# Fitting a minibinder to a greasy patch on flavodoxin

The starting design is an 84-residue helical minibinder set against a largely hydrophobic helical stretch of flavodoxin.

Target: MKAIVVYYSFEGNTKLIAQTISNTIDADIEELKPKKEIESKGFMKYLWGGSQVMMKKSPELFPLNKNAEDYDIIFIGTPIWAWTYAPPIRTFLENSNISNKKIALFSCHEGQNGKTFSHFKDKLKNNIFLGEIDFFAPLKSNKEISVTQAKDWAKEMLTKAK

Starting design: QHQSEAEAERNIRLARSLARLAKRRGRAKGVSRPKSFGPNETADSVLRRFERAIRKYARGEISEATLEAELFHFLRYFTELQNA

Predicted starting complex, target first:
Amino acid sequence: MKAIVVYYSFEGNTKLIAQTISNTIDADIEELKPKKEIESKGFMKYLWGGSQVMMKKSPELFPLNKNAEDYDIIFIGTPIWAWTYAPPIRTFLENSNISNKKIALFSCHEGQNGKTFSHFKDKLKNNIFLGEIDFFAPLKSNKEISVTQAKDWAKEMLTKAK
Amino acid sequence: QHQSEAEAERNIRLARSLARLAKRRGRAKGVSRPKSFGPNETADSVLRRFERAIRKYARGEISEATLEAELFHFLRYFTELQNA
């Protein structure tokens, strides 16, 4: 059973969790890298990030090294922007033909998850959803706890995939 | 730390653009106000409230935390309006 972690990370929170999952279960890993990023300082990141979501932007990504369709278990991770998944995830989902796969979802936020997981499920209807987990600001707050939770959750998802 | 007046005006222009977009999309679905908000919270009043917050922050009259709360109120209103 082959596993991959596909994620987008803006400030490193989602990257920490994705790397933890990948190392714990020996999964392949793919970072979604938009060719142009928003400027990321202070309050402006929330206004400009939210604008990209409201405008339904699908930013162009650098070429991917892995094809998620070759895997049996796909972990998908995102920061939360305007109560949903970030625009690079939108591009990934639009460019992928993911069907009949086992999906595990994770997110990082500083407030609330919103409708992020329901939006994933709407977009990925023809798949089996193993579970979902959200993390509150892992780099700023309780990093060791978040890493432990990610390890335990990743093992749980692998068990459920059997 | 607060913003310059030039930065405040740039942010206000973006907020106005987002409000116009959301109002257009809401009207296409027959919606002028999101269900989670009361009748006194019109699109124009929510936009003006956020504009005032941006200007107050630029003048050092409110904290960054207060401005962030006002931003999330603005985004929640207009995201719900456009997705109605």
């Amino acid at each position: 059973m082959k596993a991959i972690v596909v994620y987008y990370s803006f400030e490193g929170n989602t990257k920490l969790i994705a790397q933890t999952i990948s190392n714990t279960i020996d999964a392949d890993i793919e970072e979604l890298k938009p060719k142009k990023e928003i400027e990321s300082k202070g309050f402006m990141k929330y206004l400009w990030g939210g604008s990209q979501v409201m405008m339904k932007k699908s930013p162009e990504l650098f070429p991917l090294n892995k094809n998620a369709e070759d895997y049996d278990i796909i972990f998908i991770g995102t920061p939360i922007w305007a109560w949903t998944y970030a625009p690079p995830i939108r591009t990934f989902l639009e460019n992928s033909n993911i069907s009949n796969k086992k999906i595990a979802l994770f997110s990082c936020h500083e407030g609330q998850n919103g409708k992020t997981f329901s939006h994933f499920k709407d977009k990925l209807k023809n798949n089996i959803f193993l579970g979902e987990i959200d993390f509150f600001a892992p780099l700023k707050s309780n990093k060791e706890i978040s890493v432990t939770q990610a390890k335990d959750w990743a093992k749980e998802m692998l068990t459920k995939a059997k | 730390q607060h913003q310059s007046e030039a930065e405040a005006e740039r942010n206000i222009r973006l907020a106005r653009s987002l409000a116009r977009l959301a109002k257009r999309r809401g009207r296409a679905k027959g919606v002028s106000r999101p269900k989670s908000f009361g009748p006194n919270e019109t699109a124009d009043s929510v936009l003006r409230r956020f504009e005032r917050a941006i200007r107050k922050y630029a003048r050092g009259e409110i904290s960054e935390a207060t401005l962030e709360a006002e931003l999330f109120h603005f985004l929640r209103y207009f995201t719900e309006l456009q997705n109605a």

The binder's helix 1 runs along target M44, L47, W48, S51, M54 and M55. Helix 3 covers target F43, Y46, L47 and M54 and reaches W83 in a loop, while helix 2 contributes a contact with L47.

The structures and binding changes described here are a computer model's predictions, not observations. Every mutation is in the binder, and each variant is compared with the working design, the best one up to that point.

## Around the rim of the patch

Binder R25, in helix 1, hydrogen-bonds to the backbone of target M54, and F50, in helix 2, rests on target L47. What does R25S+F50L do to the strength of the complex?

Prediction: nothing notable. Neither smaller side chain keeps a lasting hold on the target, though binder T79 now meets M54. The original contacts may be dispensable, or the new one may compensate.

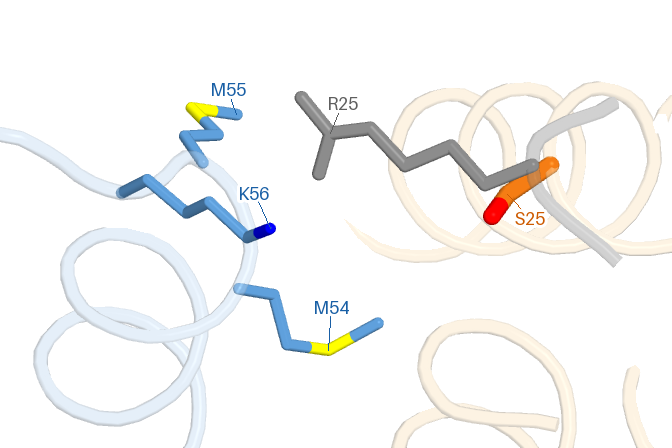
R25S near target M54, M55 and K56, with the old side chain gray, the new one orange and the target blue. These views use one predicted model apiece and draw its polar contacts as dashes; the discussion ignores those that don't recur across predictions.

Binder Q3, near the N-terminus, grazes target M44, while F72 in helix 3 lies against target Y46 and W83. Would Q3M+F72M bind less well?

Prediction: no, about as well. M3 settles against M44, and M72 keeps Y46 but loses W83. A small gain and a small loss may cancel.

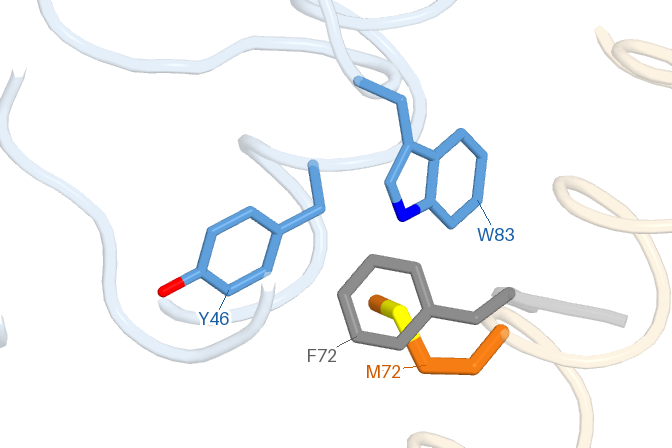
F72M beside target Y46 and W83.

In helix 3, E68 has no regular partner on the target, and F78 only brushes target M54. Would E68F+F78I hurt how the binder sticks?

Prediction: yes, badly. F68 meets target F43 and Y46, and I78 meets M54, while binder L18 loses target M55. Extra hydrophobic contact evidently guarantees nothing, and this variant cannot separate the two mutations' effects.

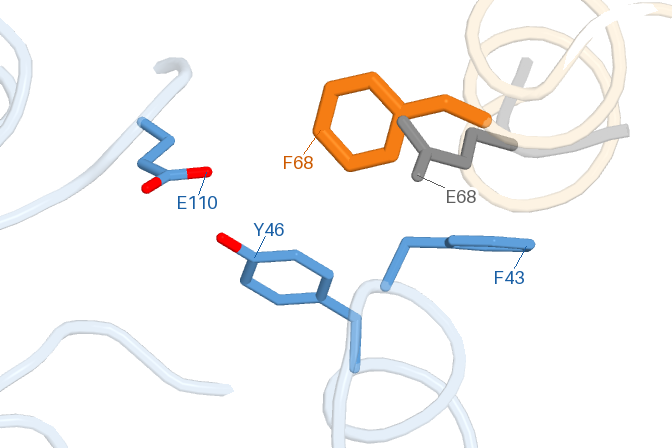
E68F with target F43, Y46 and E110.

Binder Q82, at the end of helix 3, leans on target M54 and hydrogen-bonds to its backbone. Is Q82Y an upgrade?

Prediction: no, a large downgrade. The model cannot place this variant reliably, so its contacts are unknown. A rigid ring may be unable to reproduce the bond made by glutamine's slender, flexible side chain.

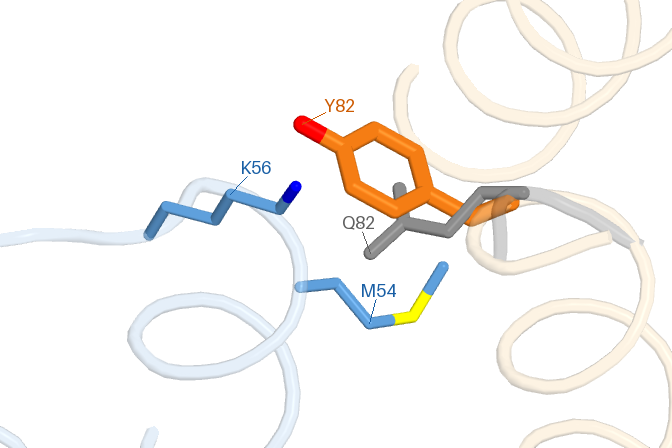
Q82Y near target M54 and K56, with the variant overlaid on the earlier design's pose.

## Where the helices meet the tryptophans

In helix 1, R10 lies against target W48. G26 in the same helix and E68 in helix 3 make no lasting contact. Suppose R10E+G26A+E68Q were introduced: what would happen to binding?

Prediction: it would probably weaken sharply. E10 lets go of W48, and A26 stays clear of the target. Q68 meets target F43, while binder L75 and F78 pick up target G50 and M54, respectively. Arginine's positive charge suits an aromatic face better than glutamate's negative one, making R10E a suspect, though all three mutations could contribute.

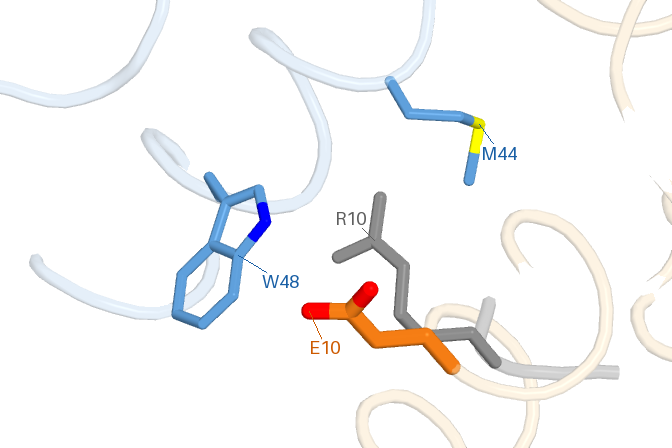
R10E beside target M44 and W48.

Helix 1's N11 touches target M44 and L47. In helix 3, F72 contacts target Y46 and W83, and L75 also rests on W83. Is binding enhanced by N11D+F72L+L75M?

Prediction: no, diminished. D11 keeps M44 and trades L47 for a hydrogen bond to target W48. L72 retains only a glancing touch on W83, while M75 spans target G50, M54 and W83. Losing the contact with Y46, or putting a charge beside a greasy surface, might outweigh the gains.

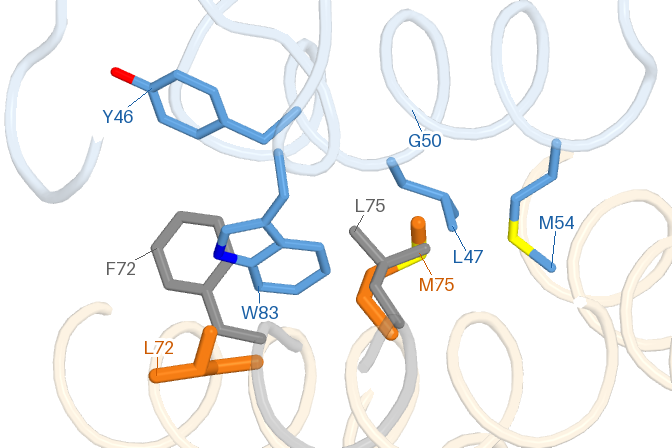
L75M and F72L among target Y46, L47, G50, M54 and W83.

L14, in helix 1, nestles among target L47, W48 and S51. In helix 3, R76 lies on target W83, and T79 skims M54 and W83. What does L14I+R76K+T79V do to the complex?

Prediction: it weakens it. K76 keeps W83, and V79 sits more firmly on M54 and W83. However, I14 reaches only L47, and binder L18 loses target M55. Isoleucine branches closer to the backbone than leucine and may fill this spot poorly, though it is not tested alone.

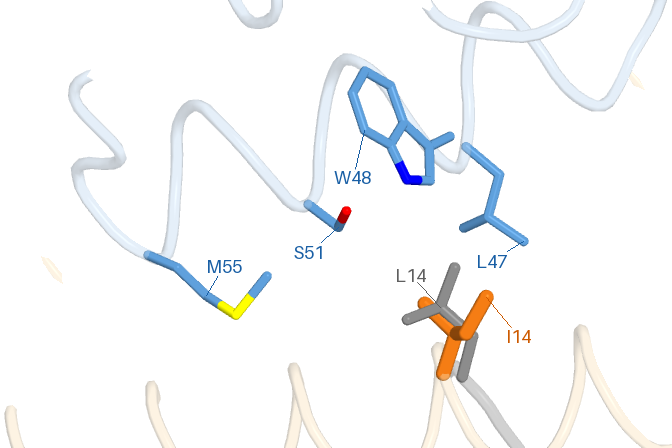
L14I with target L47, W48, S51 and M55.

Back in helix 1, R10 has target W48 as its partner. Would R10W bind less well than the working design?

Prediction: yes, far less well. No dependable bound structure emerges, so contacts offer no explanation. Together with the variant carrying R10E, this suggests that the position prefers a long, flexible, positive side chain.

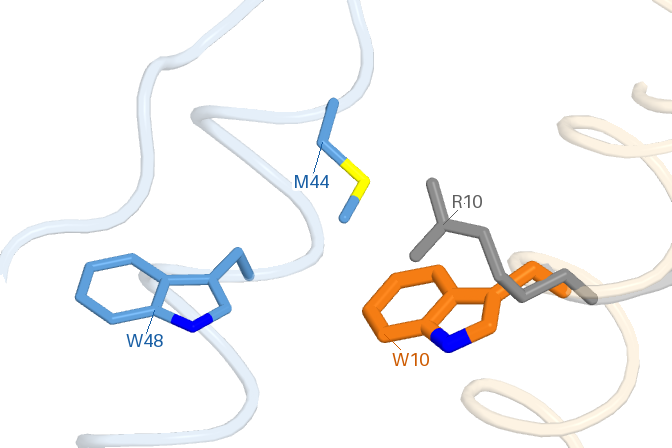
R10W next to target M44 and W48.

## Along helix 3 and the methionine edge

Binder Q82 offers target M54 both side-chain contact and a hydrogen bond to the backbone. Would Q82F hurt binding?

Prediction: yes, severely. As with tyrosine, the model finds no convincing placement. Phenylalanine's side chain cannot hydrogen-bond to the backbone, and the two results together suggest that an aromatic ring is a poor substitute for this amide.

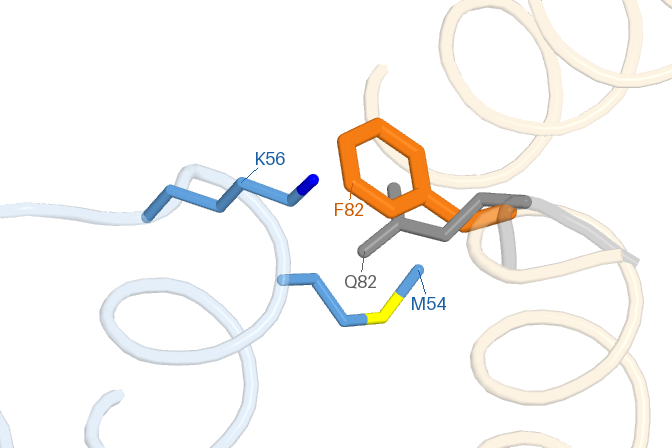
Q82F near target M54 and K56, with the variant superimposed on the earlier design's pose.

L75, midway along helix 3, sits against target W83. Is L75E an upgrade?

Prediction: no, a steep downgrade. E75 loses W83 and only skims target Y46, L47 and G50, while binder N11 loses L47. A carboxylate in this nonpolar setting probably gives up water without finding a partner to repay the cost.

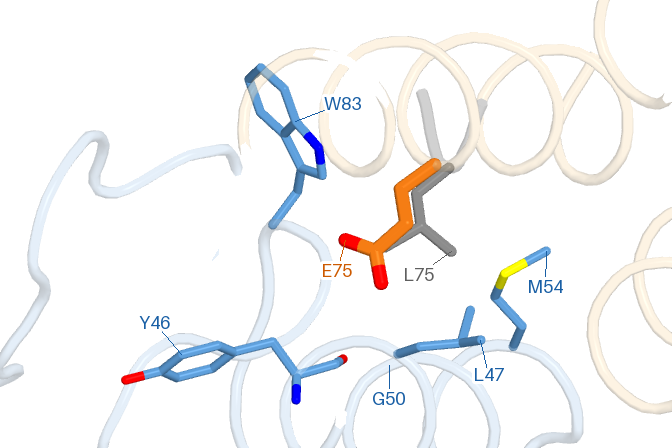
L75E amid target Y46, L47, G50, M54 and W83.

S17, in helix 1, has no consistent contact with the target. Suppose S17K were introduced: what would happen?

Prediction: binding would likely improve, and this becomes the working design. K17 lightly touches target M55, while binder L18 loses that contact. So small a change explains little. Lysine's long chain may help cover the methionine, and it also favors a helix more than serine does.

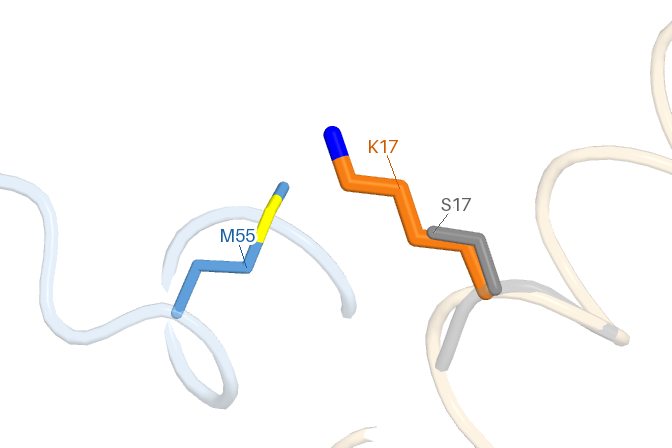
S17K beside target M55.

## From the loops to the F43 corner

P39 sits in a binder loop, away from the target. Is binding enhanced by adding P39E to the S17K design?

Prediction: no, essentially unaltered. E39 also stays out of reach, which probably explains the indifference. At target F43, binder Y57 gains a contact and E68 loses one.

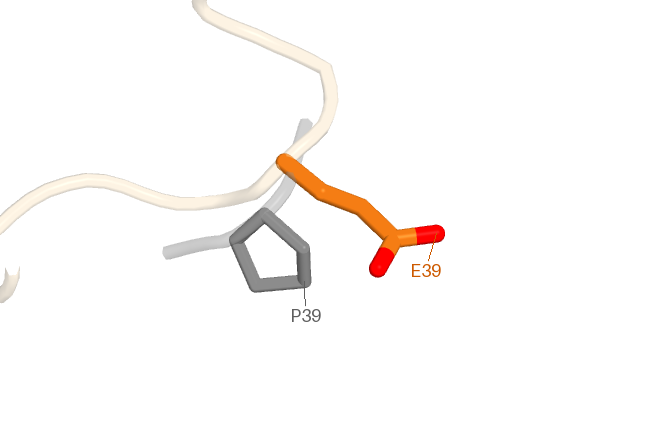
P39E, with no target residue near enough to draw.

Binder Q1, at the N-terminus, is free of the target. In helix 3, L71 contacts target F43, Y46 and L47, and T79 grazes M54 and W83. What does Q1N+L71M+T79V do to the complex?

Prediction: nothing notable. N1 remains free, M71 keeps leucine's partners, and V79 closes up against M54 and W83. Methionine appears to be a workable stand-in at 71, although opposing effects could be hidden.

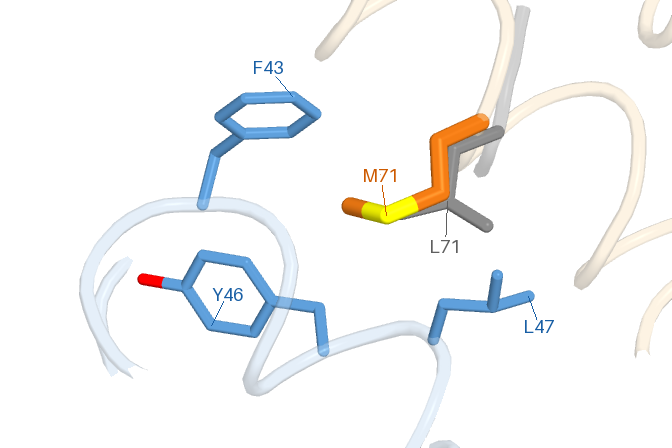
L71M against target F43, Y46 and L47.

In the current working design, helix 3's E68 rests against target F43. Would E68M bind less well?

Prediction: yes, less well, even though M68 touches both F43 and target Y46. The variants carrying phenylalanine or glutamine here also lose ground, but this one isolates the position. Glutamate's charge may be useful at this edge in a way the contacts do not reveal.

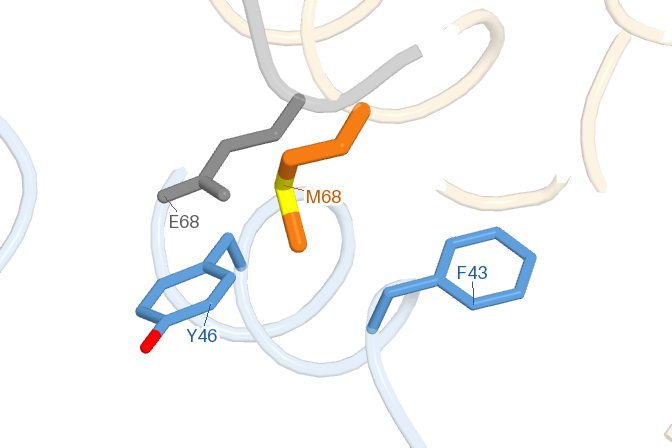
E68M beside target F43 and Y46.

## The two ends of helix 3

Binder F78 makes only slight contact with target M54, and its neighbor T79 with M54 and W83. Would F78M+T79V hurt binding?

Prediction: no, it should help, and both mutations join the working design. M78 fits against M54, and V79 against M54 and W83. Further away, target F43 gains binder Y57 but loses E68 and L71. A flexible methionine and a valine lacking threonine's hydroxyl plausibly suit this greasy surface. T79V also appears in a weaker variant and a neutral one, so it cannot be assumed to drive the gain.

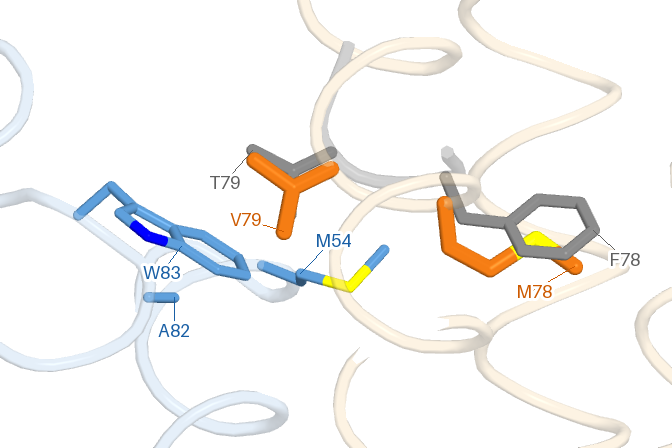
T79V and F78M with target M54, A82 and W83.

The newly installed M78 lies against target M54. Is M78I an upgrade?

Prediction: no, a downgrade. I78 still touches M54, but the contact with target Y46 passes from binder L71 to L75. Stiffer, beta-branched isoleucine may seat the helix differently, which would also fit the poor showing of E68F+F78I.

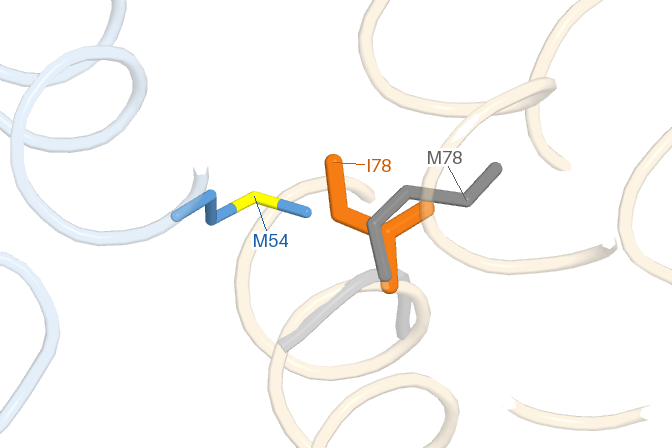
M78I against target M54.

Near the start of helix 3, L67 now contacts target F43 and M44. E70 in that helix and A58 in helix 2 have no lasting target partner. Suppose A58V+L67V+E70D were introduced: what would happen?

Prediction: binding would likely improve, and all three are kept. V58 and D70 stay off the target, and V67 holds only F43. Binder E68 and L71 regain F43, and L71 adds M44. The smaller valine at 67 may let its neighbors settle closer, but the credit belongs to the group.

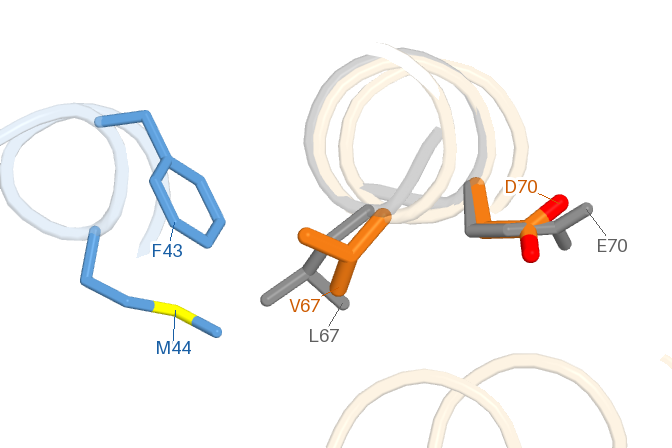
L67V and E70D near target F43 and M44.

## What this surface asks for

The best design overall carries S17K+A58V+L67V+E70D+F78M+T79V. It is predicted to bind far better than the start, with a confidently modelled interface.

Final design: QHQSEAEAERNIRLARKLARLAKRRGRAKGVSRPKSFGPNETADSVLRRFERAIRKYVRGEISEATVEADLFHFLRYMVELQNA

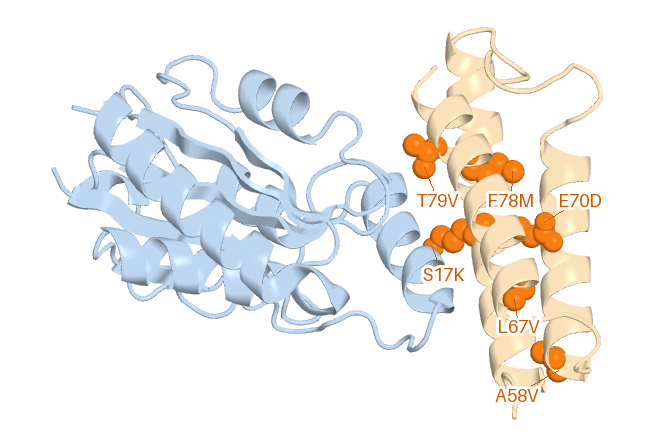
The whole final complex, with the target pale blue, the binder pale orange and side chains that differ from the start as orange spheres.

The predictions favor a nonpolar center built from medium-sized side chains. Binder L14 covers target L47, W48 and S51, leucine or methionine at 71 covers the surface around F43 and L47, and L75 meets G50 and W83. Binder M78 and V79 work well together over target M54, and V67 sits beside F43 as part of a favorable combination.

Around that center, the predictions favor long polar side chains: binder R10 on target W48, K17 on M55, E68 beside F43, and Q82 bonded to the backbone of M54.

They argue against aromatic rings at binder positions 10 and 82, a negative charge at 75, methionine at 68 and isoleucine at 78. Glutamate at 10 and isoleucine at 14 are also doubtful, though seen only in combinations. Added hydrophobic contact often accompanies weaker predicted binding here, so each side chain needs the shape and polarity that suit its spot.